Student: The target is Mediator of RNA polymerase II transcription subunit 31, from leotiomyceta: MATEAADVKMDSPPAIPDDEPKYGGYSRFEIELEFVQSLANPFYLNHLASQKLLSQPAFIAYLAYLQYWSTPPYLKYLTYPGPTLKHLELLQTERFRTEIMSPDLVQALVEGGMKAAVDWHRE

The starting binder is a nanobody, numbered sequentially along its chain: QVQLAESGGGLVQPGGSLRLSCSASGGKFVFMQIGWYRQAPGKQRELVASIFGPPGGITNYADSVKGRFTISRDNVEKRVYLEMNNLKPEDTAVYYCNAFIKMEVYWGQGTQVTVSS

Modelled complex:
């Protein structure tokens, strides 16, 4: 509604394009795009776990909200939609949020990410 | 390259207050996840507080500092603050600013906080 549209903290996806910069010169769309893409990095997921963010209800709710990147028209803006959306989906489970502290799981995800990064560098 | 600089440490009596500042340069500040860690002599470095950049400013605190410390961010001045109230001797440590951006971790040089009567 109008009040919800005025509050950039509401649980609806940003407009595309969102040309209203509100965060030090960047729009909510730009900031959320950068953040969701960082989830492709297994070291970053481990970092979030080490900061106890993956056990915070507000953060877990935010991860659920970010699933809008899996649908058009938002999906097409992801540089690495495979790893990004896979990790975002896994983060919806308590088991994964707990297990990402494990070096074995981090390494397994890194190996998948390294393959994607090698393909990226061939451009 | 991201560079971090802490300031605001010092000597304070129990029950007192301090405000730490971390300035960040060499990157796009609003995309940094920034946190404060501390390390007391003979102990491991531990997370004190962090602030997550997305809308709403999701914050997280160590249980030992909840209700006493407040982390905040100023995107215009490119600074993160740790406001520490009701300080206790066990808060004595070197406090470090840390940032995550572009798959990399950066640390500042640290600032000493000493709480002593």
């Amino acid at each position: 509604m109008a009040t919800e549209a005025a509050d950039v903290k509401m649980d609806s996806p940003p407009a595309i394009p969102d040309d209203e910069p509100k965060y030090g010169g960047y729009s909510r769309f730009e900031i959320e795009l950068e953040f969701v893409q960082s989830l492709a990095n297994p070291f970053y997921l481990n970092h979030l776990a080490s900061q106890k963010l993956l056990s915070q209800p507000a953060f877990i709710a935010y991860l659920a909200y970010l699933q809008y990147w899996s649908t058009p028209p938002y999906l097409k803006y992801l540089t690495y939609p495979g790893p990004t959306l896979k990790h975002l989906e896994l983060l919806q489970t308590e088991r994964f949020r707990t297990e990402i502290m494990s070096p074995d799981l981090v390494q397994a995800l890194v190996e998948g990410g390294m393959k994607a990064a090698v393909d990226w560098h061939r451009e | 390259q991201v560079q971090l600089a802490e300031s605001g440490g010092g000597l304070v009596q129990p029950g007192g207050s301090l405000r730490l500042s971390c300035s960040a340069s060499g990157g796009k500040f609003v995309f940094m996840q920034i946190g404060w860690y501390r390390q007391a002599p003979g102990k491991q470095r531990e997370l004190v507080a962090s602030i997550f950049g997305p809308p709403g400013g999701i914050t997280n605190y160590a249980d030992s500092v909840k209700g006493r410390f407040t982390i905040s961010r100023d995107n215009v001045e490119k600074r993160v603050y740790l406001e520490m109230n009701n300080l206790k001797p066990e808060d004595t440590a070197v406090y470090y600013c840390n940032a995550f951006i572009k798959m990399e971790v950066y640390w500042g040089q640290g600032t000493q906080v000493t709480v002593s009567s």

Where does it sit?

Tutor: On a mostly helical surface, with aromatic target residues such as Y26, F35, Y44, F59 and Y62 alongside polar H47 and Q51. All structures here are computed, and each change's effect is inferred from a model's assessment of the interface, with nothing measured. Changes are always in the binder, and the residues they contact are the target's.

Student: In CDR2, F52 packs against F35 and F59. If I introduce F52L, does predicted binding go down?

Tutor: No, it holds steady. Leucine keeps F59 and loses F35, so the ring seems dispensable. The starting design stays.

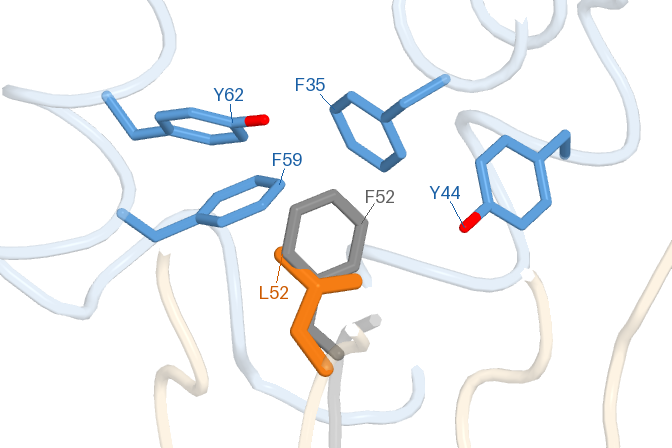
F52L near target F35 and F59, with old side chains gray, new ones orange and target residues blue. The close-ups each come from a single predicted structure, whose polar contacts are dashed; the description keeps to bonds found in a majority of the models.

Student: P54, also in CDR2, rests on Y62. Up, down or flat: how does P54S affect predicted binding?

Tutor: Flat, so it isn't kept. Serine still touches Y62, suggesting that this contact doesn't require proline.

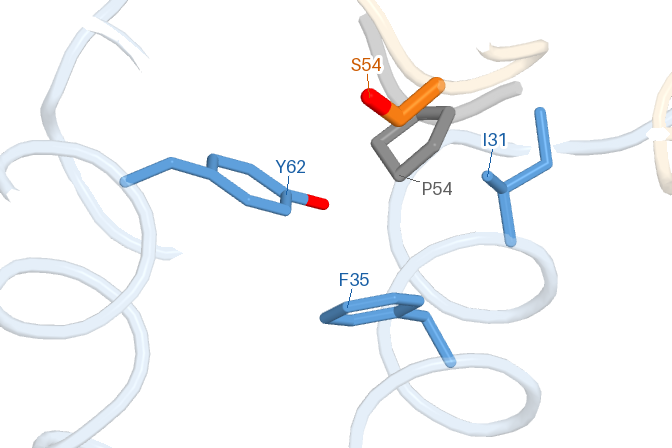
P54S beside target I31, F35 and Y62.

Student: Its neighbor P55 touches Y23 and R28. Is P55V predicted to bind worse than the best design so far?

Tutor: No, about the same, and it isn't adopted. Valine finds no steady partner, so proline's contacts probably contribute little.

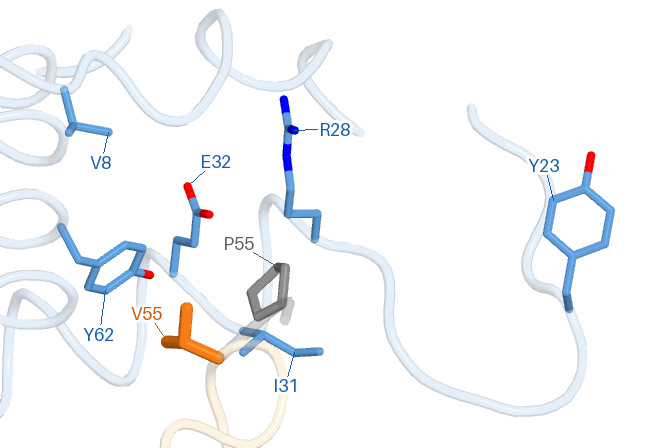
P55V with target Y23 and R28.

Student: In CDR1, F31 packs against Y26, I31 and E34, while Q33 hydrogen-bonds to H47 and Q51. Does F31L/Q33N/P55T lower predicted binding?

Tutor: No, it holds steady. Leucine retains I31 and E34, asparagine bonds to Y44 instead, and threonine bonds to D7. Gains may offset losses, and we stay with the starting design.

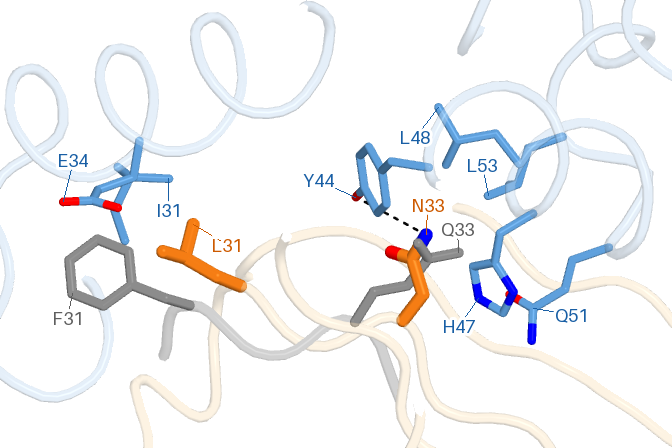
Q33N and F31L among target I31, E34, Y44 and H47.

Student: F100, in CDR3, lies against Y44 and H47. Which way does the prediction move if F31L/F52P/F100I replaces it and the other two phenylalanines?

Tutor: Far down, with no reliable placement of the binder. Losing three rings may remove too much packing, or proline may distort CDR2, but these effects can't be separated.

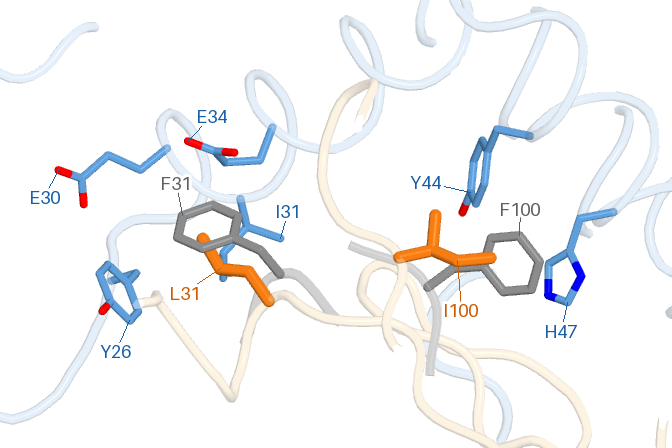
F31L and F100I near target Y26, I31, Y44 and H47.

Student: F31K/F52N puts polar side chains where rings meet I31 and F35. Is that a worse binder in the model?

Tutor: Yes, it is worse, and its position is uncertain. Charged and polar groups probably suit these greasy patches poorly, though either change could be responsible.

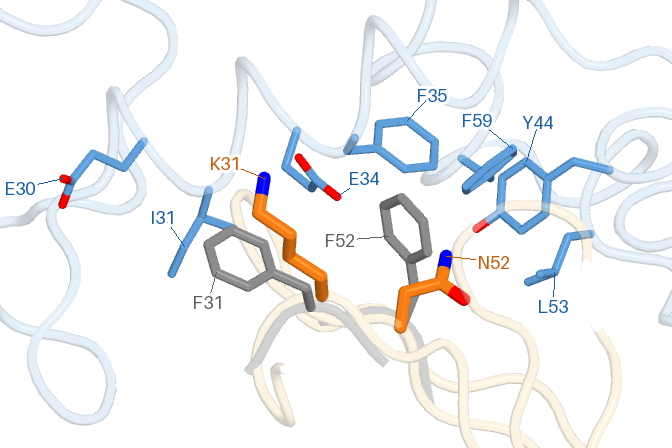
F52N and F31K overlaid on the earlier pose, near target I31, F35 and F59.

Student: If Q33S alone replaces the glutamine bonding to H47 and Q51, does predicted binding fall?

Tutor: Yes, it drops, and the model cannot place the binder confidently. Serine may be too short to reach polar partners that glutamine and asparagine can.

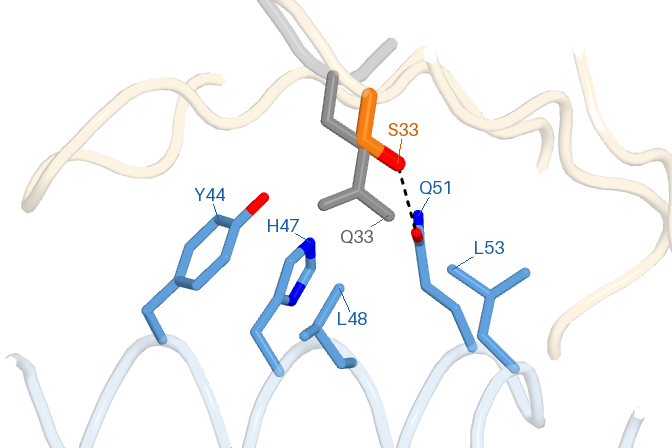
Q33S with target Y44, H47 and Q51.

Student: P54W/F100Y enlarges the residues facing Y62 and the Y44–H47 pair. Is the prediction up, down or flat?

Tutor: Flat. Tryptophan adds packing on Y23 and I31 and a hydrogen bond to Y62, while tyrosine keeps phenylalanine's partners. Extra contacts need not help, and the starting design stands.

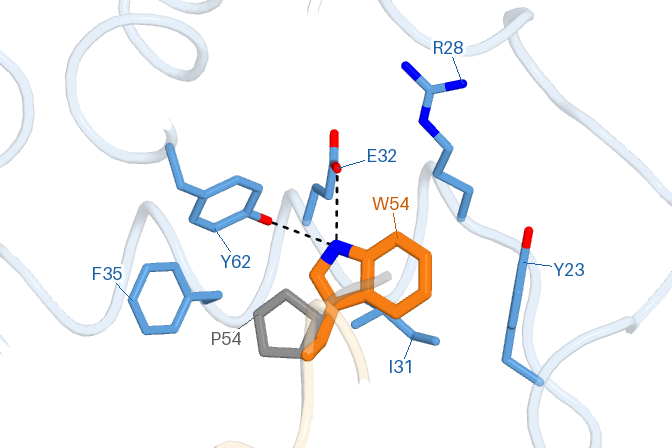
P54W among target Y23, I31 and Y62.

Student: Q33D/G56W changes the partner of H47 and Q51, plus a CDR2 glycine with no steady contact. Is it expected to bind worse?

Tutor: No, better, and it becomes the best design so far. The binder shifts, aspartate hydrogen-bonds to Y44 and H47, and tryptophan packs against A5, V8, A58, F59 and Y62. Burying that large ring may help, as may the new polar pairing, but neither change appears alone.

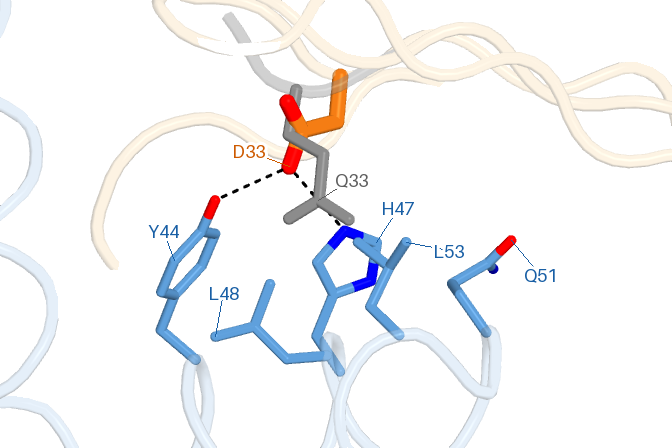
Q33D beside target Y44, H47 and Q51.

Student: Binder F52 now touches H47, L48, Q51 and L53, while M32 in CDR1 and G53 in CDR2 have no steady partners. Does adding M32A/F52L/G53P reduce predicted binding?

Tutor: No, it goes up, and all three carry forward. The pose shifts again, with leucine on L53 and F59, proline grazing I31 and alanine making no lasting contact. Proline might stiffen the loop favorably. F52L alone was neutral earlier, so the credit stays with the set.

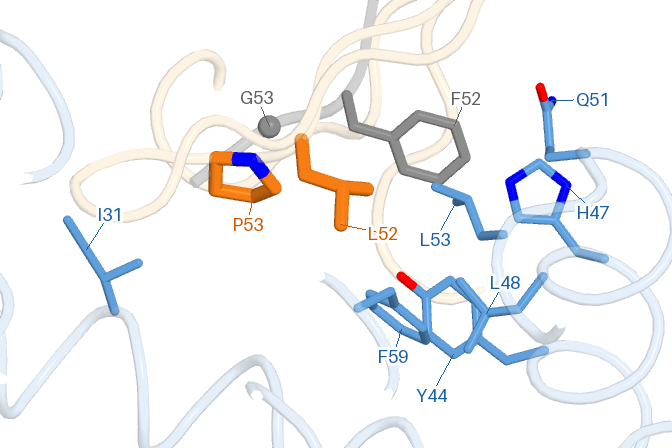
F52L and G53P near target I31, L53 and F59.

Student: F100 still lies against Y44 and H47. Up, down or flat for F100L in the model?

Tutor: Up, making this the best design so far. Leucine keeps both partners, while a few contacts elsewhere disappear, including binder D33's bond to H47. The smaller side chain may fit more comfortably, but the contacts don't explain the gain.

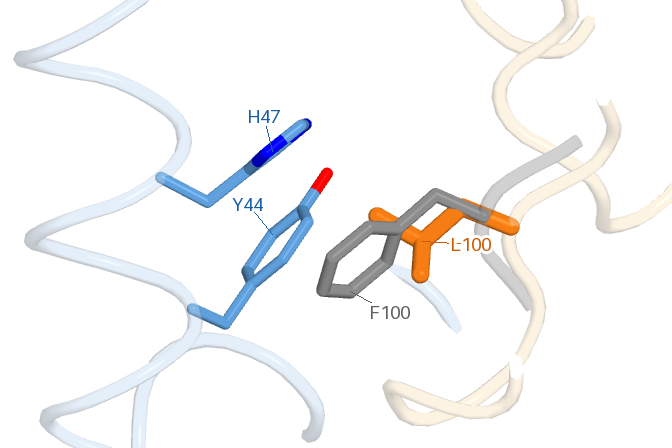
F100L against target Y44 and H47.

Student: P54 now rests on Y23. Does P54I give a worse predicted binder than the best design so far?

Tutor: No, about the same, so proline stays. Isoleucine packs on F35 and Y62 instead. This position seems to accept quite different side chains.

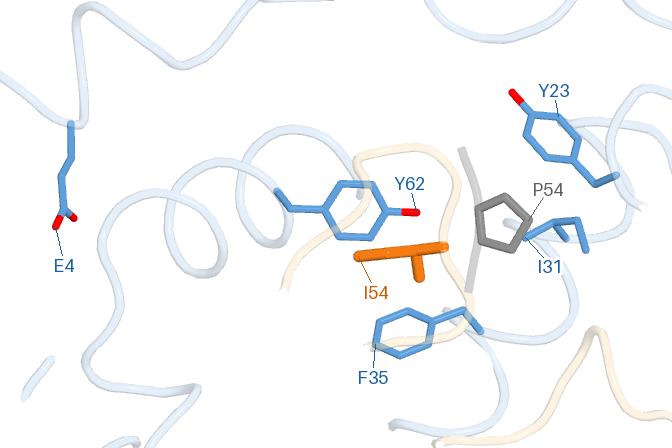
P54I with target Y23, F35 and Y62.

Student: D33 bonds to Y44, P54 touches Y23, and M103 in CDR3 packs against F43 and Y44. With D33K/P54L/M103Y, does predicted binding go down?

Tutor: Yes, it drops sharply. Lysine bonds to H47 and Q51, leucine stays on Y23, and tyrosine moves to N41. Since position 54 has been tolerant, the likelier causes are the charge reversal and the Y44 contacts lost at 33 and 103.

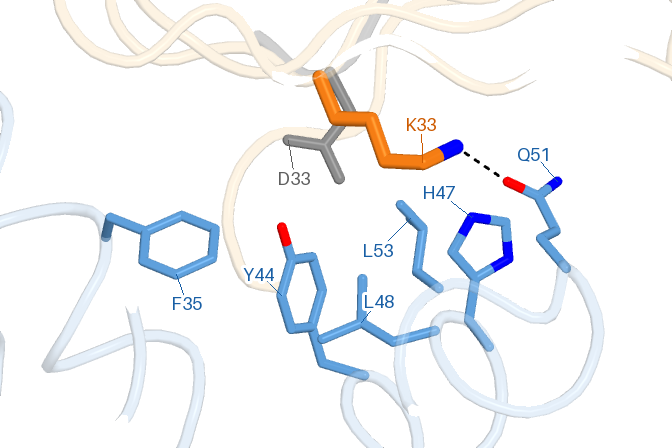
D33K among target Y44, H47, Q51 and L53.

Student: In CDR2, T59's backbone bonds to Q56, while L100 and M103 share Y44. Where does T59S/L100Q/M103W send the prediction?

Tutor: Far down. Serine loses the Q56 bond, glutamine bonds to H47, and tryptophan lies on N41 and F43. Neither CDR3 replacement covers Y44, which could matter, though no single change is isolated.

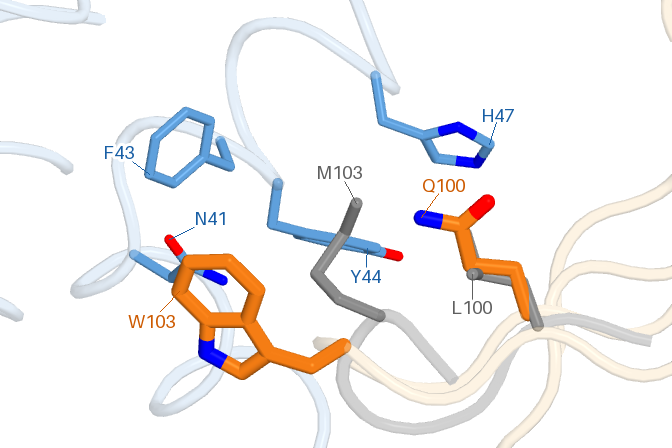
M103W and L100Q near target N41, F43, Y44 and H47.

Student: W56 now packs against M10, Y62 and Y65, and D33 holds Y44. Is D33N/W56G predicted to be worse?

Tutor: Yes, much worse. Asparagine bonds to Q51 instead, and glycine only brushes M10. This undoes much of the earlier Q33D/G56W step and supports that pair's value, without separating ring from charge.

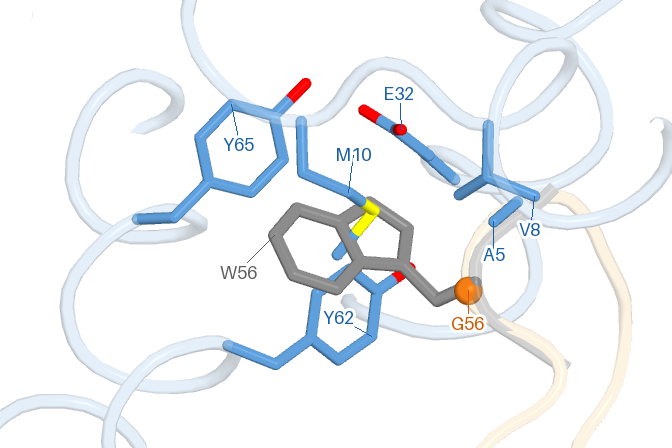
W56G with target M10, Y62 and Y65.

Student: L52 touches F35, L53 and F59, and M103 covers F43 and Y44. If I introduce L52F/M103G, does expected binding fall?

Tutor: Yes, steeply. Phenylalanine keeps leucine's partners, whereas glycine has no steady contact. That points toward the missing methionine, although binder Y37 also loses its bond to Q51, and the larger ring could be disturbing the fit.

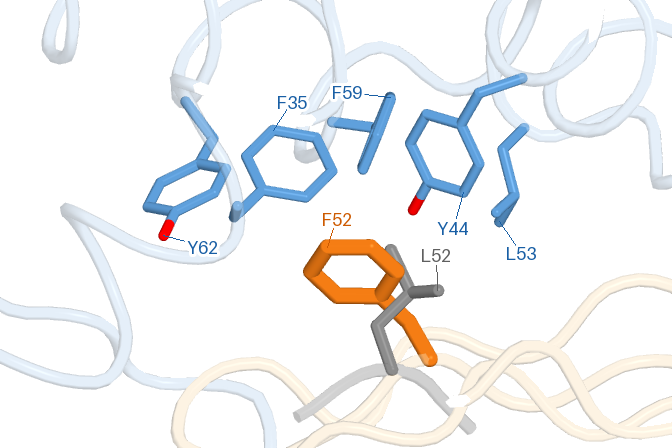
L52F against target F35, L53 and F59.

Student: V30, in CDR1, packs on Y23, Y26 and I31. What about V30I/L100D/M103G, which also replaces both CDR3 residues on Y44: up, down or flat in the model?

Tutor: Far down. Isoleucine keeps valine's partners, and aspartate still touches Y44 and bonds to H47, but glycine only skims N41 and Y44. A charge at 100 and a gap at 103 probably weaken the hydrophobic cover there.

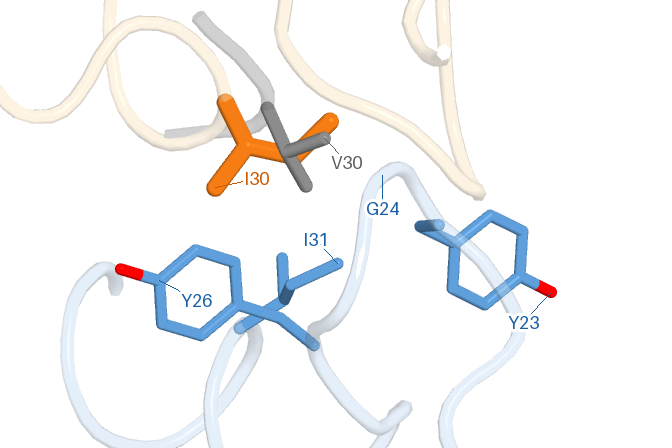
V30I among target Y23, Y26 and I31.

Student: Which design comes out best overall?

Tutor: The one with M32A/Q33D/F52L/G53P/G56W/F100L, predicted to bind far better than the start, with a confidently modelled interface: QVQLAESGGGLVQPGGSLRLSCSASGGKFVFADIGWYRQAPGKQRELVASILPPPWGITNYADSVKGRFTISRDNVEKRVYLEMNNLKPEDTAVYYCNALIKMEVYWGQGTQVTVSS

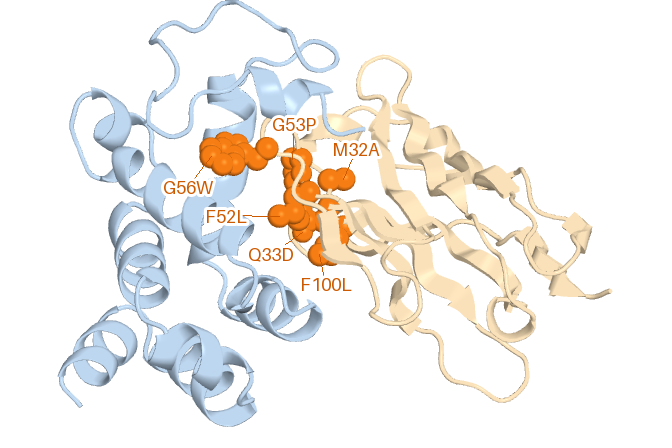
The final complex, with the target pale blue, the binder pale orange and side chains that differ from the start as orange spheres.

Student: So what does this target want from a binder?

Tutor: The predictions favor hydrophobic patches around a polar anchor. Binder V30 and F31 cover target Y26 and I31, L52 meets F35, L53 and F59, and the large ring of W56 lies against M10, Y62 and Y65. In CDR3, leucine is preferred to phenylalanine at 100, with methionine at 103 helping it cover target Y44.

The anchor is binder D33, hydrogen-bonded to target Y44, though its benefit appears only together with W56. Binder Y37 and N60 also bond to target Q51, and binder K102 forms a salt bridge with target E34. Binder positions 54 and 55 look permissive.

The predictions argue against serine at 33. More tentatively, since these changes come in groups, they disfavor lysine at 33, polar residues at 31, 52 or 100, proline at 52, glycine at 56, and glycine or bulky aromatics at 103.